Edits to an antibody Fv against a PemK/MazF family toxin

The target was an archaeal PemK/MazF family toxin of a type II toxin-antitoxin system: MSLKQGSIVLVDFSYSNLKETKYRPALVISSSEYNEQSSDIVVLRVTSRGRDSSWELKILKNDMAEGTLDIEPSYVKVDSIYSVEKNIIRKVVARLKEEKIKEIKDQLIELFS

The starting Fv, with heavy (H:) and light (L:) chains each numbered sequentially, was: VH: QVQLQESGPGLVKPSETLSLTCTVSGFTSSYRSSHWVRQAPGKGLEWLGVIRTHSNPDYNTPFTSRLTISVDTSKNQFSLKLSSVTAADTAVYYCAREENDVLAHWGQGTLVTVSS VL: EIVLTQSPDFQSVTPKEKVTITCRASQSVYYSLHWYQQKPDQSPKLLIKHASKLDSGIPSRFSGSGSGTDFTLTINSLEAEDAATYYCQQDFYYLDTFGQGTKLEIK

Predicted starting complex, target first:
Amino acid sequence: MSLKQGSIVLVDFSYSNLKETKYRPALVISSSEYNEQSSDIVVLRVTSRGRDSSWELKILKNDMAEGTLDIEPSYVKVDSIYSVEKNIIRKVVARLKEEKIKEIKDQLIELFS
Amino acid sequence: QVQLQESGPGLVKPSETLSLTCTVSGFTSSYRSSHWVRQAPGKGLEWLGVIRTHSNPDYNTPFTSRLTISVDTSKNQFSLKLSSVTAADTAVYYCAREENDVLAHWGQGTLVTVSS
Amino acid sequence: EIVLTQSPDFQSVTPKEKVTITCRASQSVYYSLHWYQQKPDQSPKLLIKHASKLDSGIPSRFSGSGSGTDFTLTINSLEAEDAATYYCQQDFYYLDTFGQGTKLEIK
Repeated sequence: MSLKQGSIVLVDFSYSNLKETKYRPALVISSSEYNEQSSDIVVLRVTSRGRDSSWELKILKNDMAEGTLDIEPSYVKVDSIYSVEKNIIRKVVARLKEEKIKEIKDQLIELFS
Repeated sequence: QVQLQESGPGLVKPSETLSLTCTVSGFTSSYRSSHWVRQAPGKGLEWLGVIRTHSNPDYNTPFTSRLTISVDTSKNQFSLKLSSVTAADTAVYYCAREENDVLAHWGQGTLVTVSS
Repeated sequence: EIVLTQSPDFQSVTPKEKVTITCRASQSVYYSLHWYQQKPDQSPKLLIKHASKLDSGIPSRFSGSGSGTDFTLTINSLEAEDAATYYCQQDFYYLDTFGQGTKLEIK
């Protein structure tokens, strides 16, 4: 089974010279169909240090279809787009409701408009 | 250095609520994920759920209607309540805590027997 | 729910032999699979984390391999103290699961 669009994952963004693994939350925004076929997925950065803005969308417990985040509120940074290898995904911690996924995708489209 | 200790009644009557507390020592609380796992006599390990300091718990599917996990950070404790127990809930109950995102620290376990 | 199926359920083994225990996940857990040892009347003890990384203080005769759905715990040159029940555990998804266990006994 592939990683589903709208999943919040912990990703190992460890770069050279780090001695400890540091996981960061990210939102899977690439489609579930793409994710099944690719060794990479496309994610948006999630942070606890965001602000309500056009490009940093708040997510709360009520936005979750499944699972929970450790820190509320958290923010999806729509302009922080990364392609990451599946091998560096530590775990899936939550999945957003379809309504929230649509809101984020709409704002991502606005970024490119 | 990190130590976990389960406490609570060892005998619970059917239909009542099983209530356990896990006391954590050896670290001042920073953010940590705390789990409950049980093992029926002669059986394997069964994961019950987890709680994080700043979020709601996640429960294993069969227990979502009966299980409550809570935390008291001021006392470095987290608790389990399992309602409407039957003989099938007789088990050794372990509390466990993550270190570096893996369950590295386990309590000694406490046997809870559900019997009339 | 992700089901972990271990094989074998039970094995009687001779000291110094190589022992292999497998764990198969019903869907990919990538590298988020861990191995535990439980001796009689003791709490589980972490052996292997992230499929292949030995926890601190674990003897080098233990090793782990695999990814995705198929995982293996290997004990090279079994010692008498390795008689125990071994469990795999996944925590890739937000609901953890354990395998049913593999009991090793010394002949």

All structures and outcomes here were predicted by computation, not measured in a lab.

Trial 1. Predicted affinity after the edit of L:tyrosine 94 to glutamine was greatly reduced. In CDR-L3, the tyrosine had lain against target Glu66, Gly67 and Val93, hydrogen bonding to Glu66 and pairing backbones with Val92. The variant could not be placed reliably, suggesting that the ring helped anchor the loop. The starting design remained the template.

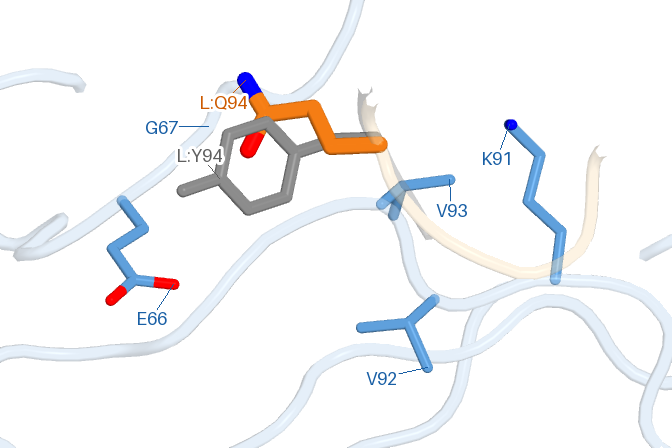
L:tyrosine 94 to glutamine, with the old side chain gray, the new one orange and target residues, including Glu66, Gly67 and Val93, blue. Each close-up shows one of several predicted models, with close polar atoms joined by dashes; the text goes by what most predictions agree on, which may be fewer bonds.

Trial 2. The edit was L:tyrosine 30 to isoleucine, and the computed verdict was strongly destabilizing for binding. This CDR-L1 tyrosine had rested on target Lys86. No dependable binding geometry emerged with isoleucine, whose branching near the backbone may have fitted poorly.

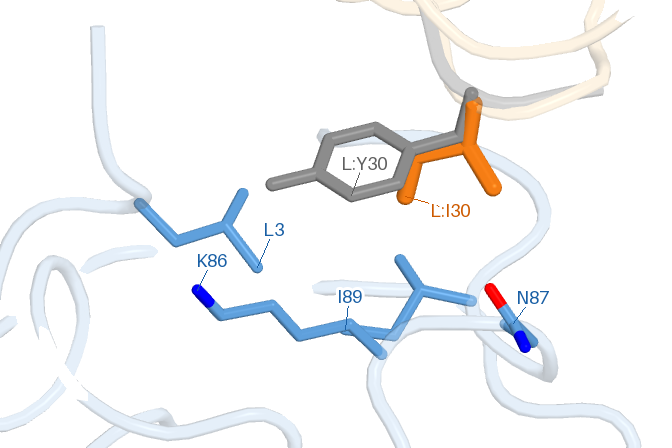
L:tyrosine 30 to isoleucine, overlaid on the template's pose near target Lys86, Asn87 and Ile89.

Trial 3. L:tyrosine 93 to lysine was a large predicted loss for binding. The CDR-L3 ring had covered target Val92, whereas the variant's placement was uncertain. A flexible, charged side chain was probably a poor partner for that hydrophobic residue.

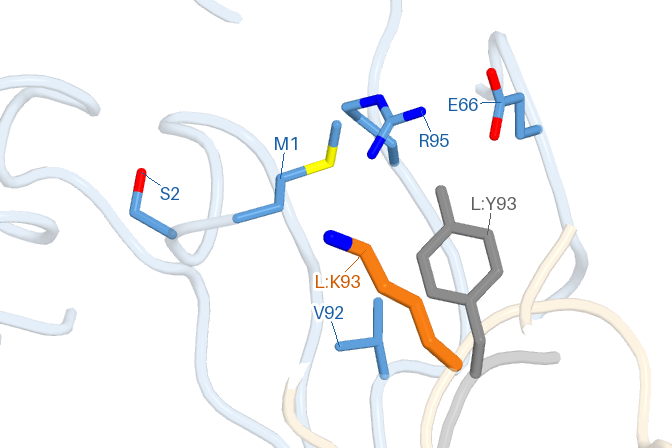
L:tyrosine 93 to lysine, overlaid on the template's pose near target Glu66, Val92 and Arg95.

Trial 4. As a result of L:tyrosine 31 to asparagine, modelled affinity was neither gained nor lost. This CDR-L1 position gave up its contact with target Asn87, and L:His34 lost a hydrogen bond to target Arg90. Neither seemed essential, and the template kept its tyrosine.

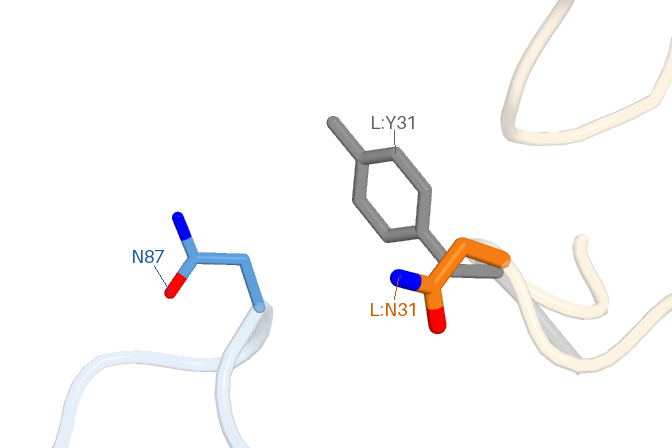
L:tyrosine 31 to asparagine, with target Asn87.

Trial 5. The binder with H:aspartate 101 to lysine roughly matched the template in predicted binding. Reversing this CDR-H3 charge removed salt bridges to target Arg90 and Lys91 but preserved packing against Tyr23 and a backbone hydrogen bond to Arg90. The charge apparently added little net benefit. The edit was not kept.

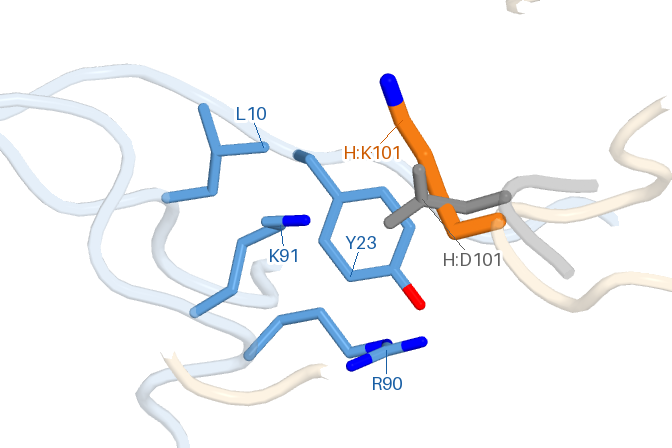
H:aspartate 101 to lysine, with target Tyr23, Arg90 and Lys91.

Trial 6. The sequence containing L:tyrosine 93 to glutamine was predicted to bind far more loosely. It gave no trustworthy pose. Since a neutral replacement had fared like lysine, the likelier common cause was removal of the ring from target Val92.

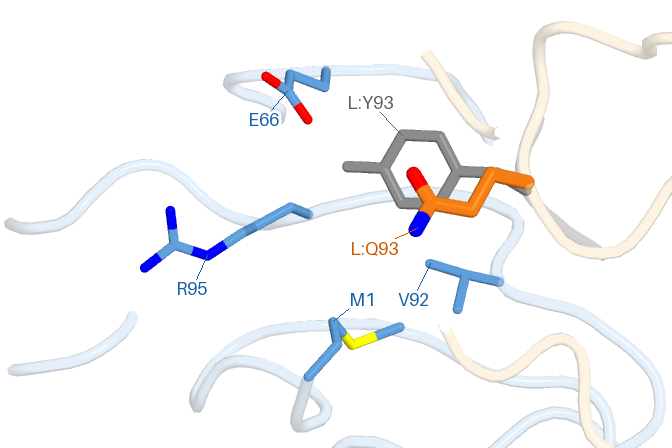
L:tyrosine 93 to glutamine, with target Glu66, Val92 and Arg95.

Trial 7. Computed affinity after L:tyrosine 30 to alanine was essentially unchanged, and the template stood. Alanine only grazed target Lys86, Asn87 and Ile89, and the bond from L:His34 to target Arg90 disappeared. The ring thus looked dispensable, pointing to shape as isoleucine's problem.

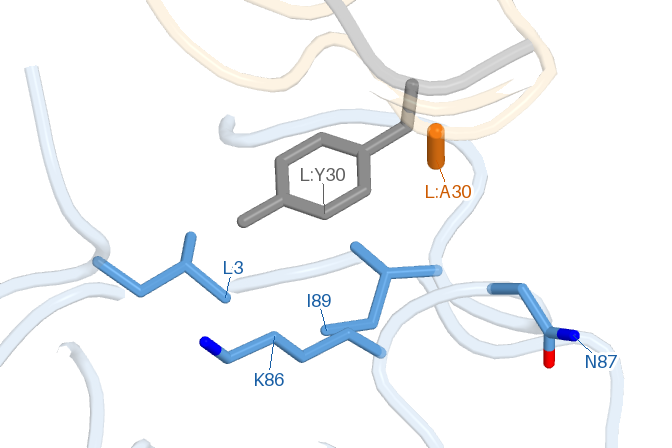
L:tyrosine 30 to alanine, with target Lys86, Asn87 and Ile89.

Trial 8. The edit was H:tyrosine 31 to serine, and the predicted verdict was neutral for binding. The CDR-H1 tyrosine had merely brushed target Asp70, and serine made no lasting contact, so there was probably little to lose. The edit was set aside.

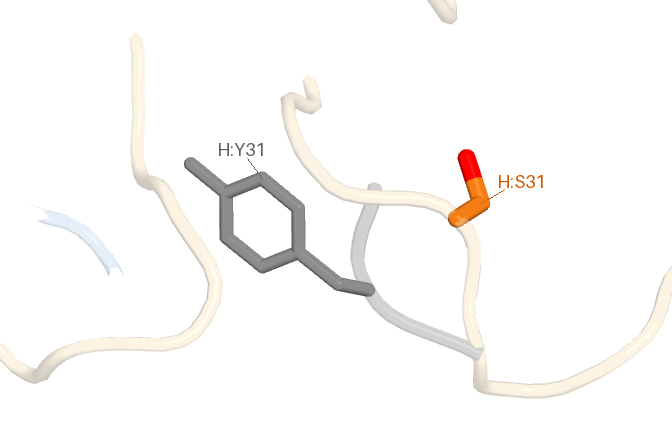
H:tyrosine 31 to serine, with the template overlaid on the new pose and no target residue close enough to draw.

Trial 9. L:aspartate 91 to isoleucine was a predicted loss for binding. The CDR-L3 aspartate had formed a salt bridge with target Arg90, and the variant could not be positioned with confidence. A hydrophobic group presumably left that charge less well compensated.

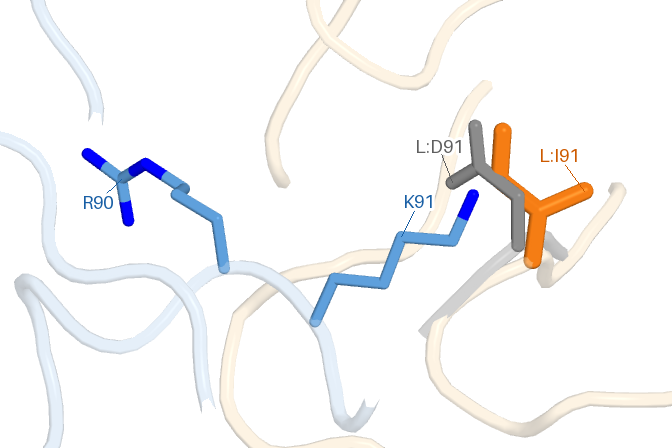
L:aspartate 91 to isoleucine, with target Arg90 and Lys91.

Trial 10. As a result of L:tyrosine 30 to asparagine, predicted affinity was gained. Where tyrosine had leaned on target Lys86, asparagine hydrogen bonded to the backbone of Lys86 and Ile89 and touched Met1. Its short amide appeared well suited to the exposed main chain of this target loop. L:Tyr31 also shifted from target Asn87 to Arg90, while L:His34 lost its bond to Arg90. This variant became the template.

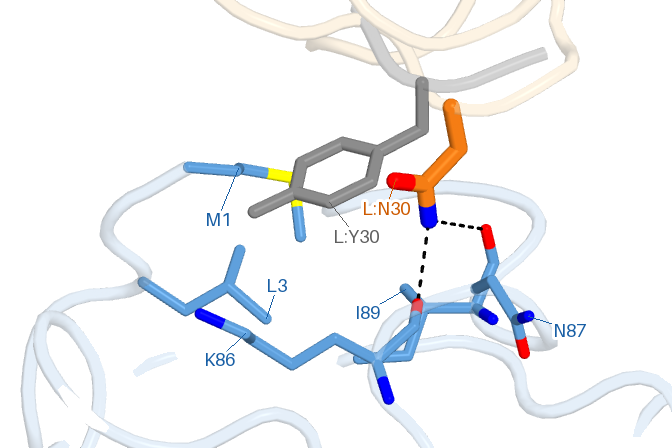
L:tyrosine 30 to asparagine, with target Met1, Lys86 and Ile89.

Trial 11. The binder with L:asparagine 30 to phenylalanine fell far short of the template in modelled binding. The ring met target Leu3 and Lys86 but could not supply the amide's hydrogen bonds, and L:Tyr31 moved back from target Arg90 to Asn87. Hydrophobic contact seemed a poor substitute for those bonds.

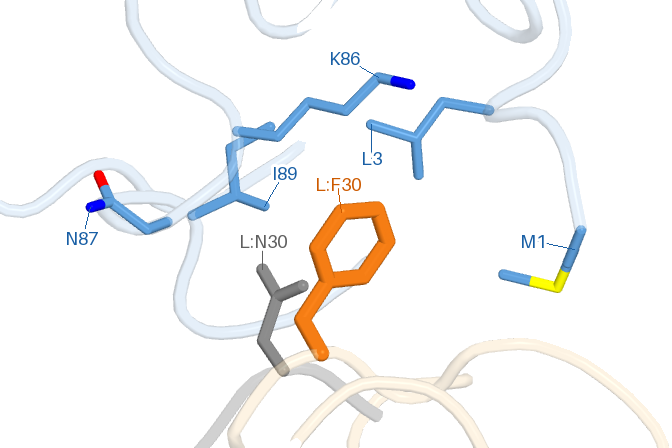
L:asparagine 30 to phenylalanine, with target Leu3, Lys86 and Ile89.

Trial 12. The sequence containing L:aspartate 91 to glutamate was computed to bind much more loosely. Glutamate formed salt bridges with both target Arg90 and Lys91. However, H:Asp101 lost its contact with target Tyr23 and its backbone hydrogen bond to Arg90, and L:Tyr31 came off Arg90. The extra methylene may have disturbed these neighbours at a cost greater than the added charge pair could repay.

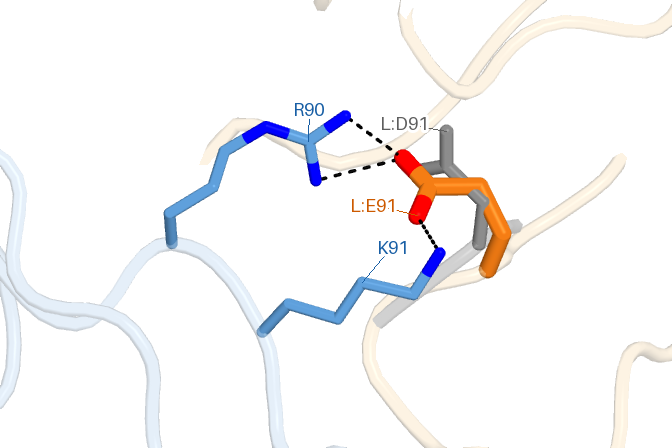
L:aspartate 91 to glutamate, with target Arg90 and Lys91.

Trial 13. Predicted affinity after H:histidine 54 to serine was improved. In CDR-H2, histidine had hardly reached target Asp70, whereas serine sat against it and hydrogen bonded to the backbone of Leu69. The small side chain probably let the loops approach closely. Elsewhere, L:Asn30 gained contact with target Asn87 and L:Tyr31 with target Asp12, while L:Phe92 left target Leu3. The edit joined the template.

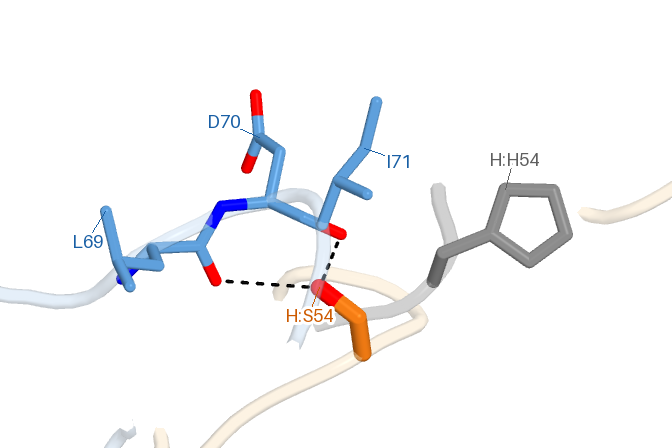
H:histidine 54 to serine, with target Leu69, Asp70 and Ile71.

Trial 14. The edit was H:serine 55 to histidine, and the modelled verdict was neutral for binding. This CDR-H2 serine had touched target Asp70 in the starting design but had no stable partner in the current template. Histidine found none either and was not carried forward.

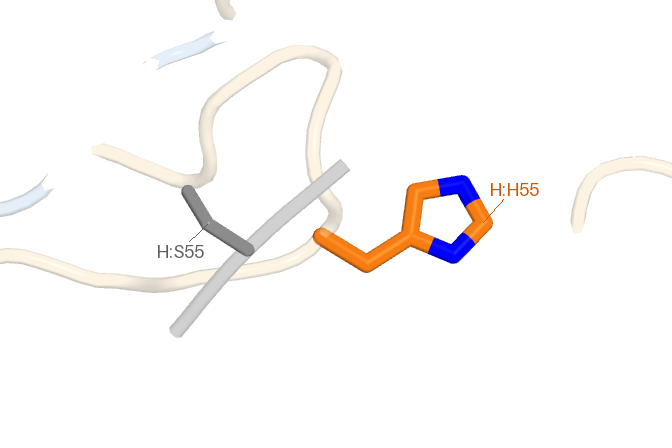
H:serine 55 to histidine, with the template overlaid on the new pose and no target residue within drawing range.

Trial 15. L:phenylalanine 92 to glutamine was a large computed loss for binding. The CDR-L3 phenylalanine had lain along target Ile89, Arg90, Lys91 and Val92. Glutamine kept the backbone pairing with Val92 but packed only against Met1. H:Asp101 also lost contact with target Tyr23, and L:Tyr31 with target Asp12. The broad aromatic surface likely helped seat the surrounding loops.

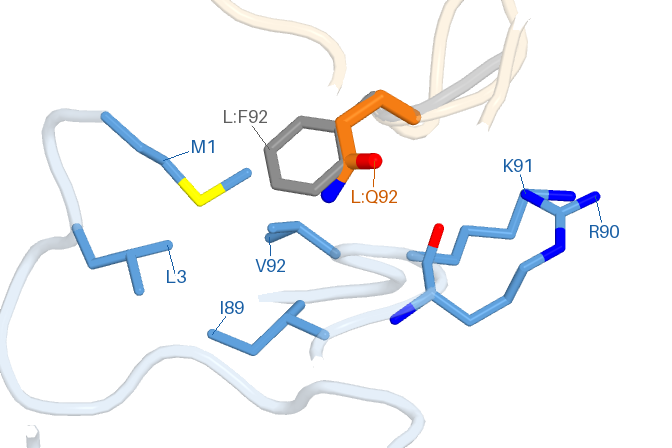
L:phenylalanine 92 to glutamine, with target Met1 and Ile89 through Val92.

Trial 16. As a result of H:serine 54 to leucine, expected affinity declined. Leucine kept neither the hydrogen bond to target Leu69 nor the contact with Asp70. H:Arg52 also lost a hydrogen bond to target Thr68 and ended up near the like charge of target Lys91. As with histidine, a larger side chain seemed to hinder close approach.

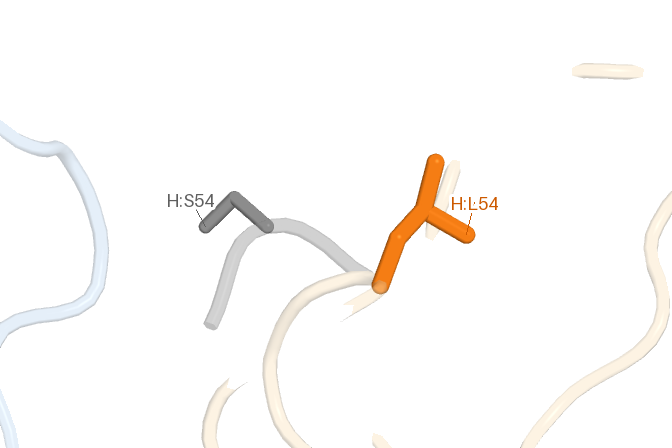
H:serine 54 to leucine, with the template overlaid on the new pose and no target residue near enough to show.

Trial 17. The binder with H:arginine 52 to lysine was predicted to outbind the template. The CDR-H2 arginine had hydrogen bonded to target Thr68. Lysine kept that bond, added one to the Thr68 backbone and formed a salt bridge with target Asp70. H:Asn56 gained a bond to the target Leu69 backbone, while L:Asp91 lost contact with target Lys91. The compact ammonium group may have fitted this loop better than arginine's broad guanidinium. The edit was kept.

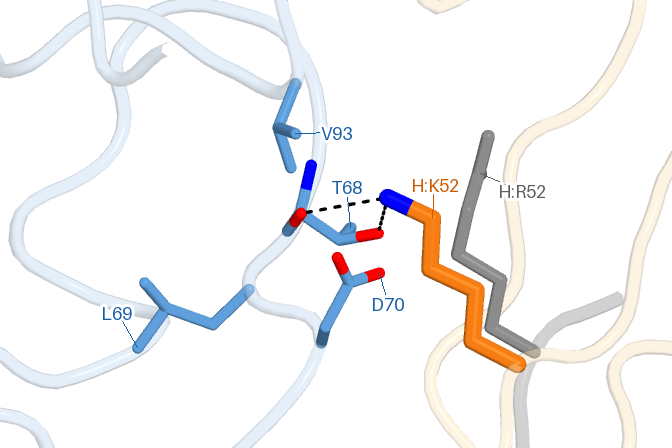
H:arginine 52 to lysine, with target Thr68, Leu69 and Asp70.

The best design carried L:Asn30, H:Ser54 and H:Lys52. Its interface was modelled with confidence, and its predicted binding was far better than that of the starting design.

Its sequence was: VH: QVQLQESGPGLVKPSETLSLTCTVSGFTSSYRSSHWVRQAPGKGLEWLGVIKTSSNPDYNTPFTSRLTISVDTSKNQFSLKLSSVTAADTAVYYCAREENDVLAHWGQGTLVTVSS VL: EIVLTQSPDFQSVTPKEKVTITCRASQSVNYSLHWYQQKPDQSPKLLIKHASKLDSGIPSRFSGSGSGTDFTLTINSLEAEDAATYYCQQDFYYLDTFGQGTKLEIK

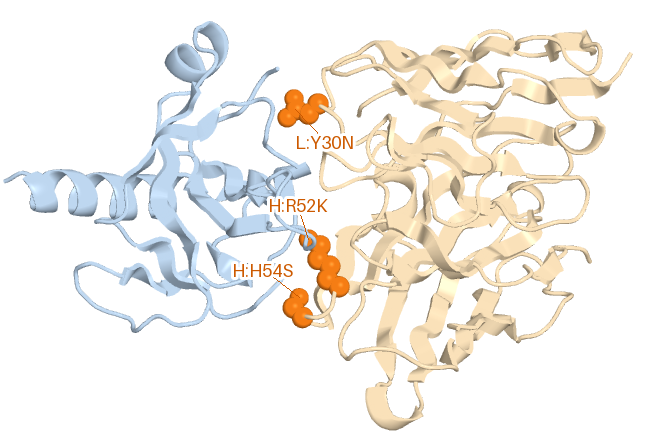
The final complex, with the target pale blue, the binder pale orange and the side chains that differ from the start as orange spheres.

Against this target, the predictions favored aromatic side chains at L:Phe92, L:Tyr93 and L:Tyr94, along the target strand around Val92. Every polar replacement tried there was very costly. Target Arg90 was best met by the short acid L:Asp91, with L:Tyr31, L:Ser32, L:His50 and H:Asp101 around it, although the last tolerated charge reversal. H:Tyr31, H:Ser55 and, in the starting design, L:Tyr31 were also indifferent to the one replacement each received.

The predicted gains came from polar side chains that reached the backbone of target loops: an amide at L:Asn30 for Lys86 and Ile89, a small hydroxyl at H:Ser54 for Leu69, and an amine at H:Lys52 for Thr68, which also paired with Asp70. The predictions argued against removing the CDR-L3 rings, making L:Asp91 longer or hydrophobic, and putting bulky hydrophobic groups in place of L:Asn30 or H:Ser54.